Mutating a minibinder against an archaeal CBS domain-containing protein

The binder covers a broad surface of this archaeal CBS domain-containing protein, from the N-terminal segment across several helices to the loops and strands near the C-terminus. Hydrophobic patches there sit among charged side chains. All structures and binding effects here are computed, not measured, and may be mistaken.

Target sequence: MRARVPVMEIMSRTPVTVSPDDTVDRAAATMRTRDIGSLIVVEGGKPSGIVTERDIVTKVAASNLVPSTIKVRDIMSAPVVAIHSQEEVAEAARVMSDRKIRRLAVVDDGKLIGVITENDIVRIWPHLIEVTREYARLGLDEDVRGIEGHCEACGVYSTSLVLDKKLLVCPDCRGG

Starting binder, 65 residues in three helices: NPPHSVETTLRILRSFAEPGLSAEFLRMFRRLWDEENGDDEEDEEYIEVARSILLIFSYFKRASQ

A model of the two together, with the target as the first chain:
Amino acid sequence: MRARVPVMEIMSRTPVTVSPDDTVDRAAATMRTRDIGSLIVVEGGKPSGIVTERDIVTKVAASNLVPSTIKVRDIMSAPVVAIHSQEEVAEAARVMSDRKIRRLAVVDDGKLIGVITENDIVRIWPHLIEVTREYARLGLDEDVRGIEGHCEACGVYSTSLVLDKKLLVCPDCRGG
Amino acid sequence: NPPHSVETTLRILRSFAEPGLSAEFLRMFRRLWDEENGDDEEDEEYIEVARSILLIFSYFKRASQ
């Protein structure tokens, strides 16, 4: 039986939200108070977008605008990308990769119930990483083959990706 | 949020032991690692941990055959 991990098992269940009609200074204050870098924008009970610290830096501060005069709707990313709570975590990761985003709203029947992030997926127990490294050092499997995916150097799909420093690359790009 | 249990972590790793998904997991893991530890391309600790994760993926893939 293949292992199955639903999004609801690892997601953050109390997403921090903001209204599209809130001003940016209030959104920034919420980010500071809650110690978070993004807020889900909700209108009429439905998630409509996401606003981030980067949005504030690039769209407000860099343009020397007064945050209290700018509404969240004017700088947010919309529409928000969502996933159902019963979808597999691996599918959430695929959506994040395809859309080049690092978090998804978790929405069941139009209702925002959580947020899943890359950090939620790869938050690895520190002792597990250490045990895994020690296990591999014992030489228990010398036939770790290349893995399948897109080369991080050239983009070509390969069944033989290898680690070259920190990147997964095809054999043609190794060393390059 | 608290760290994943050992059981949940292994279930997550097993779910990514599929064609293409292992690469996605490692890319996400590297991104998190770089944010915590810096993006030094010669980070031997990262490389050793990444190799260990690849070994686990290989084990799970072989076991599913």

Each step mutates the running best and is compared with it. Residues belong to the binder unless marked as the target's.

Step 1 makes E41R and E48R. Loop residue E41 only grazes target K165 and K166, and E48 in helix 3 has no lasting contact. Predicted binding is improved, and both mutations enter the running best. R41 packs against target L167, while R48 sits near the like-charged target R133. V6 and T9 also gain contact with target W125, which may matter more than either arginine's own contacts.

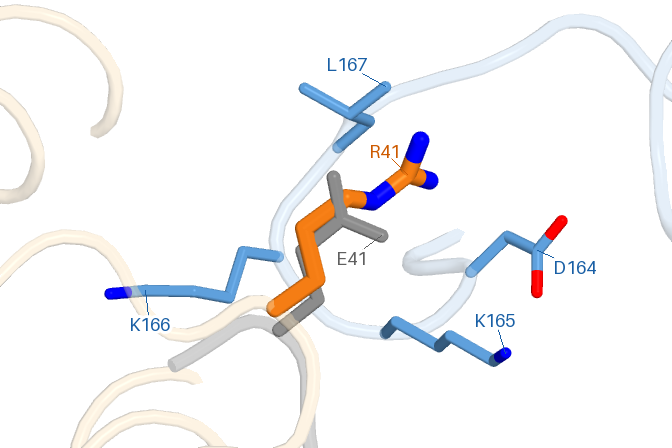
E41R beside target K165, K166 and L167, with the old side chain gray, the new one orange and target residues blue. These views use one predicted model apiece and draw its polar contacts as dashes; only those that persist from model to model count as bonds in the text.

Step 2 combines P3M, D40G, E42K and R51E. In the loops, P3 rests on target P126, D40 makes a backbone hydrogen bond to target K166, and E42 pairs with target K165. R51 brushes target L163. The set reduces predicted binding. M3 adds target R123 and E51 packs on target L163, but G40 and K42 lose their partners, and the contacts with target W125 go. Putting lysine opposite lysine is one plausible cost.

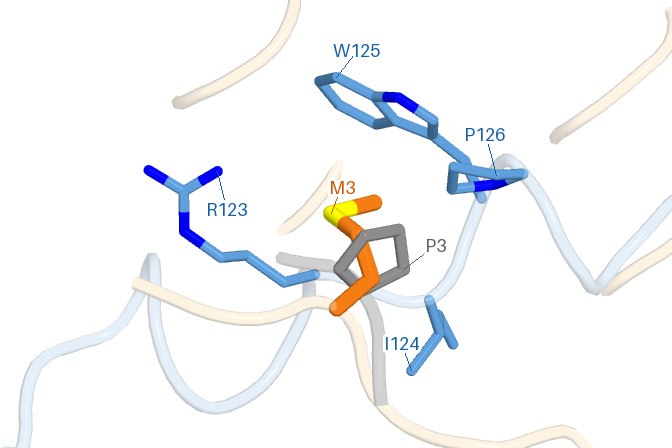
P3M near target R123 and P126.

Step 3 tries P3D alone, replacing the proline that lies against target P126. Predicted binding is reduced. D3 forms a salt bridge with target R123, yet H4 loses its backbone hydrogen bond to that residue and V6 leaves target W125. Proline's rigidity may hold this stretch in place.

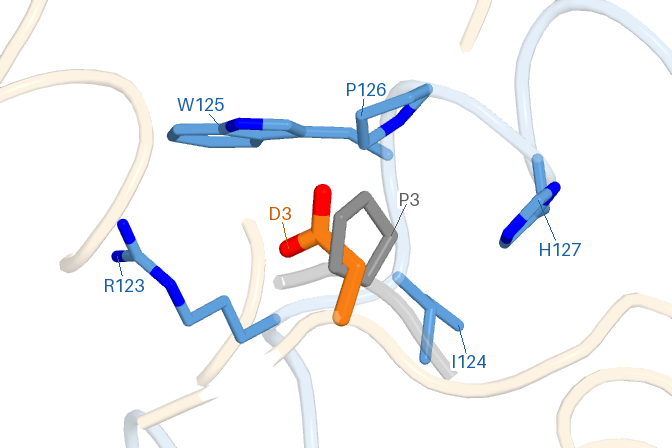
P3D with target residues R123 to H127.

Step 4 makes I56A and R62I in helix 3, where I56 packs on target L128 and T132 and R62 lies near the like-charged target R145. Here predicted binding is reduced. I62 packs on target R145, while A56 touches target Y135 instead of the old partners, and the contacts with target W125 disappear. Lost hydrophobic bulk may outweigh any relief of repulsion.

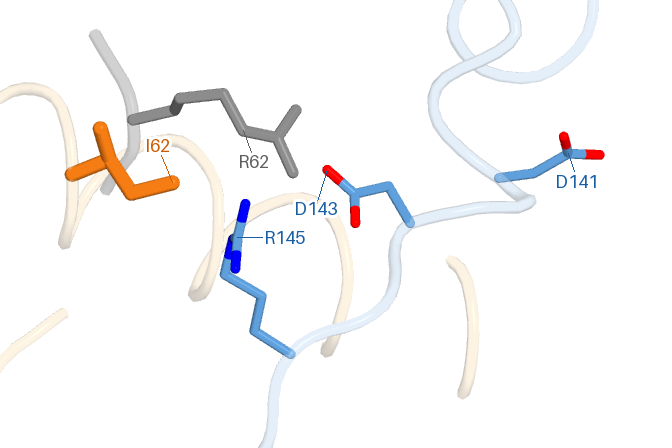
R62I near target D141, D143 and R145.

Step 5 pairs A23K with D43F. A23 in helix 2 lightly touches target I147, E148, L161 and L168, and loop residue D43 lies against target K166. Predicted binding is sharply reduced, and the variant cannot be placed reliably. A charged lysine may suit that largely hydrophobic patch poorly, though F43 could equally be responsible.

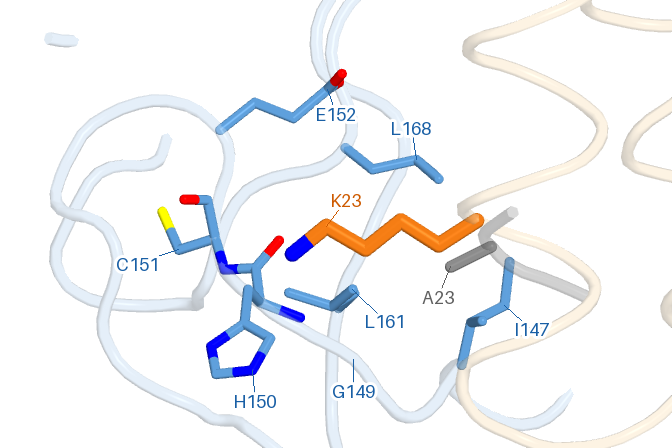
A23K laid onto the earlier design's pose, near target I147, L161 and L168.

Step 6 is I12G, at a helix 1 residue that packs on target V5. Predicted binding is greatly reduced, with no dependable model of the complex. Glycine removes a hydrophobic side chain and tends to destabilize helices, so both packing and fold may suffer.

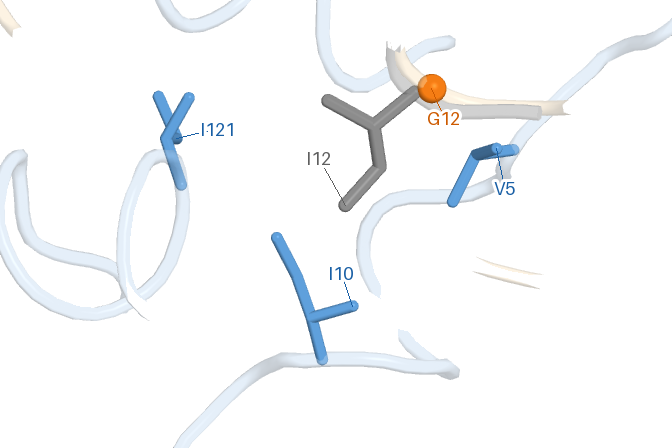
I12G near target V5, I10 and I121.

Step 7 makes L32Q in helix 2, where leucine contacts target E118, N119 and V122. This improves predicted binding and is carried forward. Q32 stays against target N119 and V122, and F29 gains target I124. An amide probably suits this partly polar spot better than leucine does.

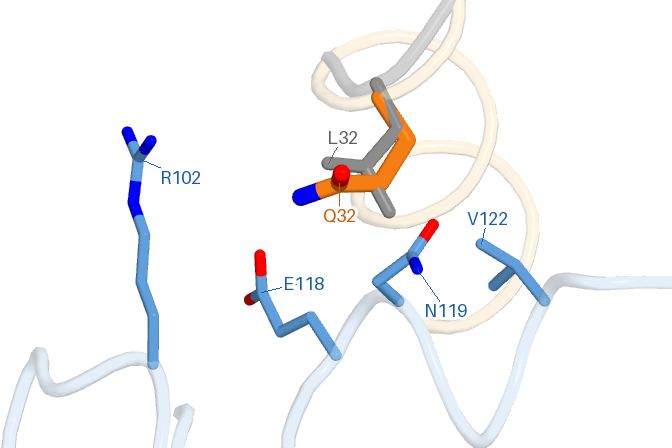
L32Q among target R102, E118, N119 and V122.

Step 8 introduces F16W and I47Y. F16 in helix 1 sits on target V89, A90, A93 and I121, and I47 in helix 3 on target K165. A large reduction in predicted binding follows. W16 keeps the same neighbors and Y47 adds target L163, so their contacts do not explain it. The larger rings may shift the binder, since V6 loses target W125 and E24 loses target S97.

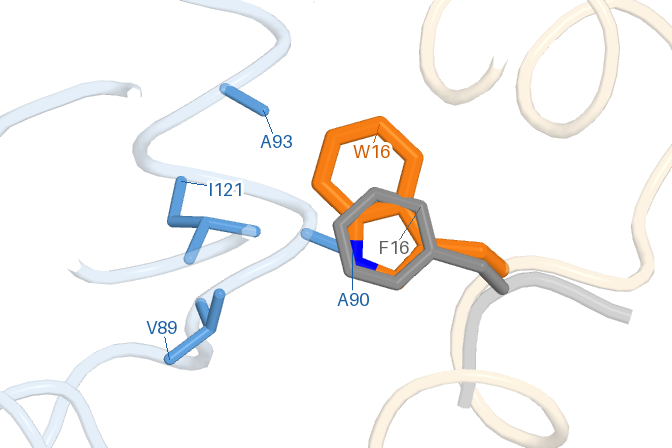
F16W against target V89, A90, A93 and I121.

Step 9 makes L26V, F29L, I47W and L55E. L26 packs on target L168, F29 on target V122 and I124, I47 on target K165, and L55 on target L140 and V144. Predicted binding is reduced. L29 touches target V122 and W125, but V26, W47 and E55 find no stable partner. Thinner hydrophobic packing is the likely cost.

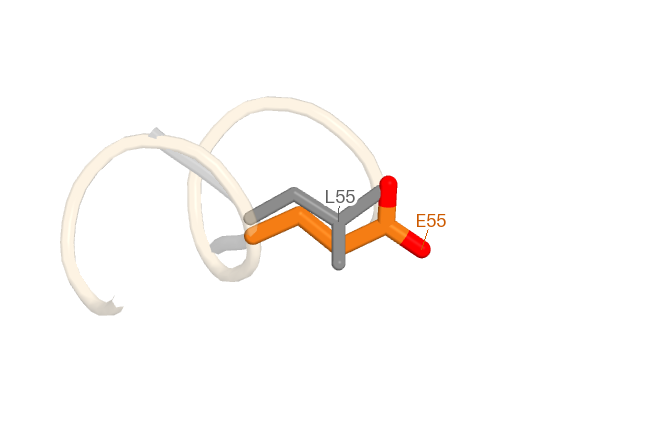
L55E with the old binder laid onto the new pose and no target residue close enough to draw.

Step 10 brings A23S, R41S, I47T and S58E. Of the old residues, I47 rests on target K165, while A23, R41 and S58 only skim the target, near its E148, K166 and V144 respectively. Predicted binding is essentially unchanged, so the running best stays. S23 hydrogen-bonds to the backbone of target E148 and E58 pairs with target R145, but T47 loosens and A50 leaves target L163. Gains and losses may cancel.

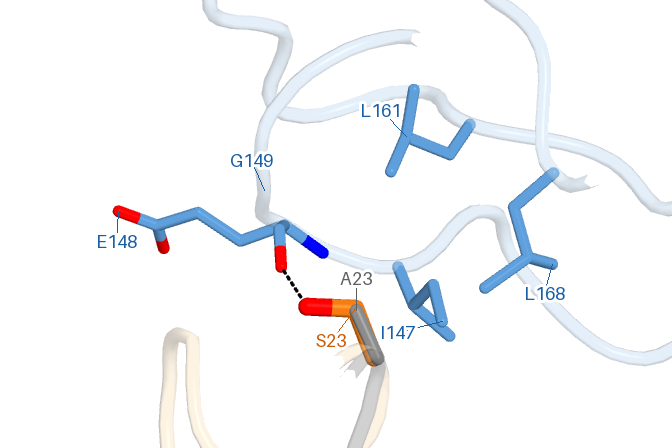
A23S near target I147, E148 and G149.

Step 11 tests S22D, R27L, E35D and S58A. In helix 2, S22 touches target I147, R27 bonds to target E152 and the backbone of target H150, and E35 pairs with target R102. S58 grazes target V144. The mutations leave predicted binding about unchanged and are dropped. D22 and D35 keep their partners, A58 stays marginal, and L27 gives up the arginine's bonds, which suggests those are dispensable.

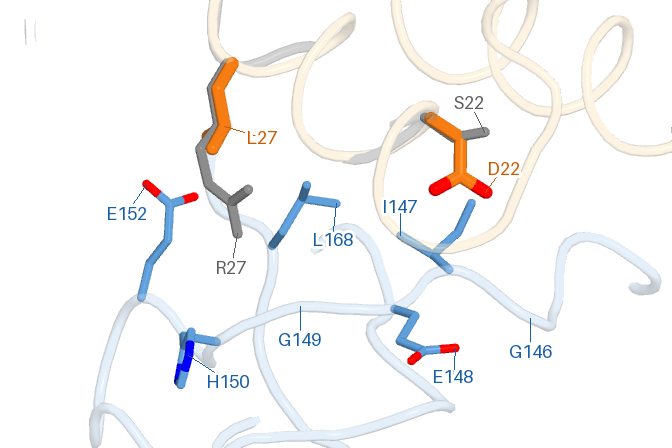
R27L and S22D near target I147, H150 and E152.

Step 12 makes P19E, S22D, R41E and F57L. P19 in helix 1 lies on target E148 and S22 on target I147, while R41 brushes target K165 to L167 and F57 has no regular contact. Predicted binding is improved, and this becomes the running best. E19 forms salt bridges with target R2 and R94, and D22 hydrogen-bonds to the backbone of target E148 despite their like charges. E41 and L57 make only glancing contact. Placing an acid between target arginines is an attractive explanation, but no variant isolates it.

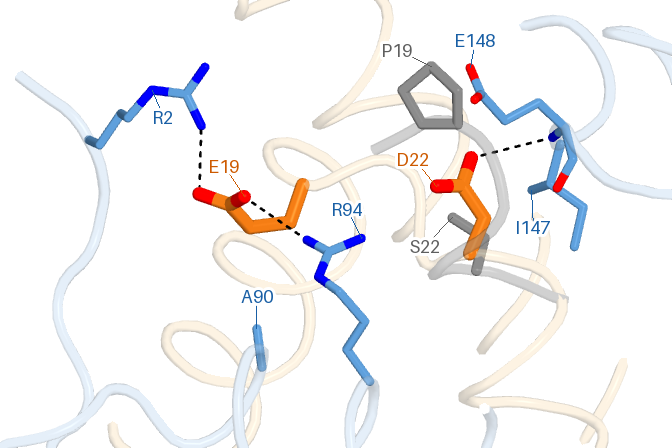
P19E and S22D near target R2, R94 and E148, with the old binder laid onto the new pose.

Step 13 combines R14S, A23L, D34W and Y59V. R14 and A23 hydrogen-bond to the backbones of target M1 and E148 respectively, D34 pairs with target K166, and Y59 covers target Y135 and L140. Predicted binding is roughly unchanged, and nothing is kept. L23 packs on target I147, L161 and L168, and D39 takes over the bridge to target K166, perhaps offsetting the contacts lost at S14, W34 and V59.

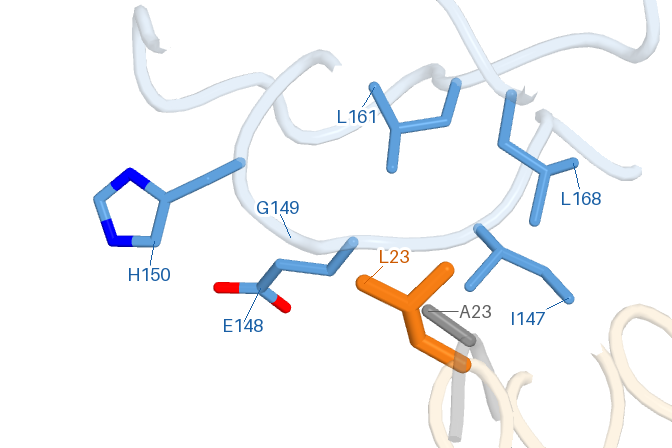
A23L near target I147, L161 and L168.

Step 14 is R11K. This helix 1 arginine touches target V5, pairs with target E9 and hydrogen-bonds to the backbone of target R4. With lysine, predicted binding is effectively unchanged, so R11 stays. K11 retains the packing and salt bridge, suggesting the hydrogen bond adds little.

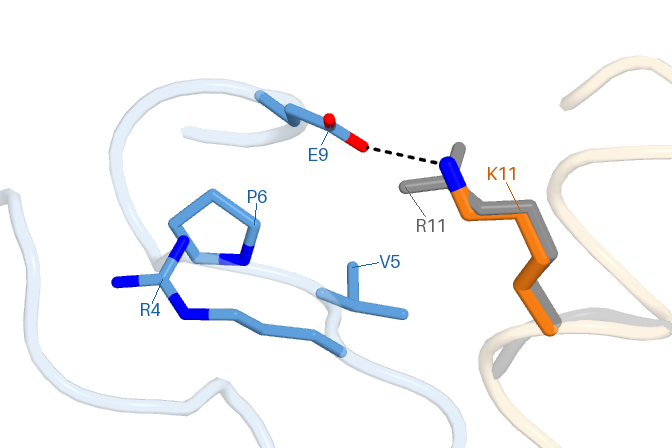
R11K beside target R4, V5 and E9.

Step 15 makes P3D, R31K, Y46D and A50M. P3 rests on target P126, R31 pairs with target E118, and Y46 and A50 pack on target K166 and L163 respectively. Together they reduce predicted binding. D3 and D46 gain salt bridges to target R123 and K166, K31 keeps its pairing, and M50 adds target K166. However, N1 and P2 lose target R123. P3D was unfavorable alone and may account for the result.

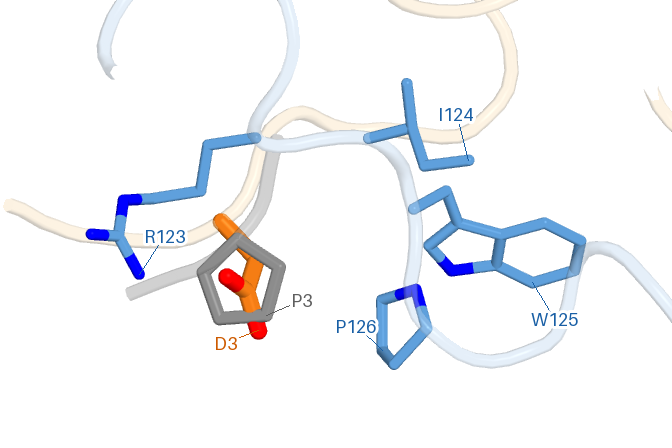
P3D near target R123, W125 and P126.

Step 16 pairs R14L with F16D. R14 contacts target M1 and A3, and F16 covers the patch around target A90 and I121. Predicted binding is severely reduced, and no trustworthy pose emerges. Since a variant with S14 was tolerated, a charge on that hydrophobic patch is the likelier cause.

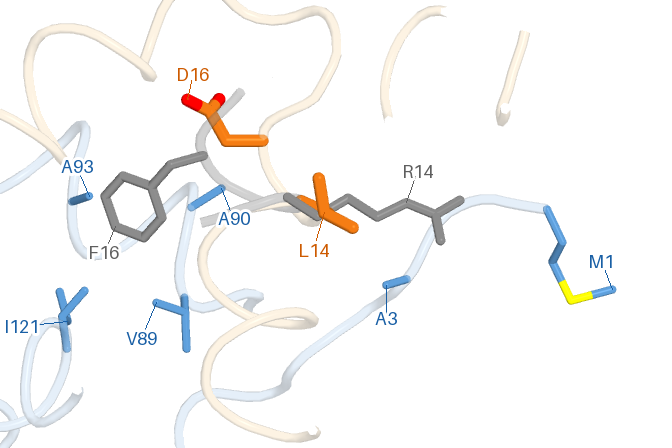
F16D and R14L near target M1, A3, A90 and I121.

Step 17 makes R11K, R14E, F16V and E41H. R11, R14 and F16 engage target E9, M1 and the A90 patch respectively, while E41 skims target K165 and K166. Predicted binding is reduced. V16 no longer holds the patch, K11 and E14 keep only packing contacts, and H41 stays peripheral. Valine is probably too short, though the other losses may contribute.

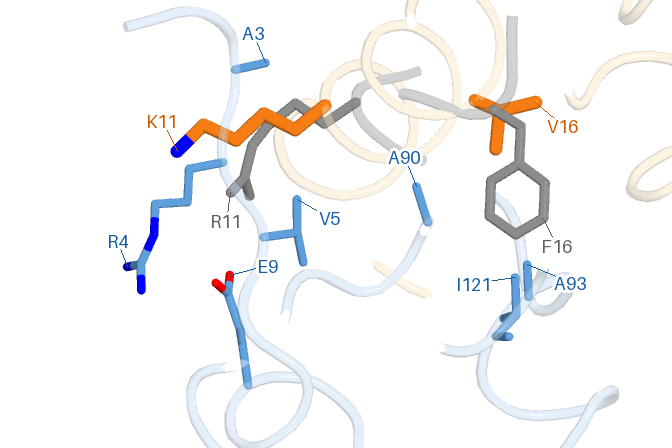
R11K and F16V near target V5, E9, A90 and I121.

Step 18 is E42D, shortening the loop residue that packs on and pairs with target K165. Predicted binding is practically unchanged, and E42 remains. D42 keeps the salt bridge without the packing, so charge seems to matter more than length.

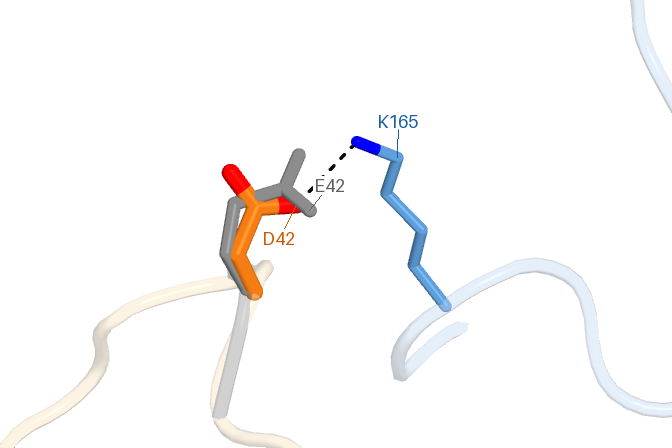
E42D beside target K165.

The overall best is the step 12 design, with predicted binding greatly improved over the start. It carries P19E, S22D, L32Q, E48R and F57L, with position 41 back to glutamate.

Final binder: NPPHSVETTLRILRSFAEEGLDAEFLRMFRRQWDEENGDDEEDEEYIRVARSILLILSYFKRASQ

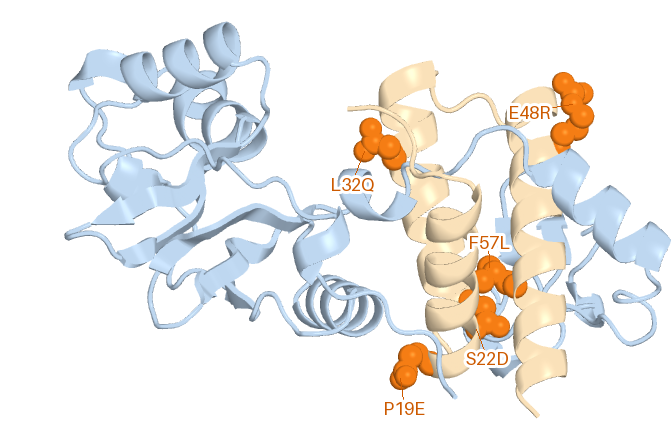
The final complex, with the target pale blue, the binder pale orange and side chains that differ from the start as orange spheres.

Against this target, the predictions favor a hydrophobic core of contacts: I12 on target V5, F16 on target V89, A90, A93 and I121, F25 and F29 on target V122 and I124, L26 on target L168, and I56 on target L128 and T132. They also favor proline at position 3 and keeping V6 and T9 against target W125. Around this core, they prefer glutamine at 32 beside target N119, and are consistent with acids at 19 and 42 facing target R2, R94 and K165. Position 11 takes either arginine or lysine opposite target E9.

The predictions disfavor glycine at 12 and aspartate at 3. With less certainty, because the mutations came in groups, they disfavor larger, smaller or charged replacements for F16, lysine at 23 or 42, and trading hydrophobic packing for extra polar contacts.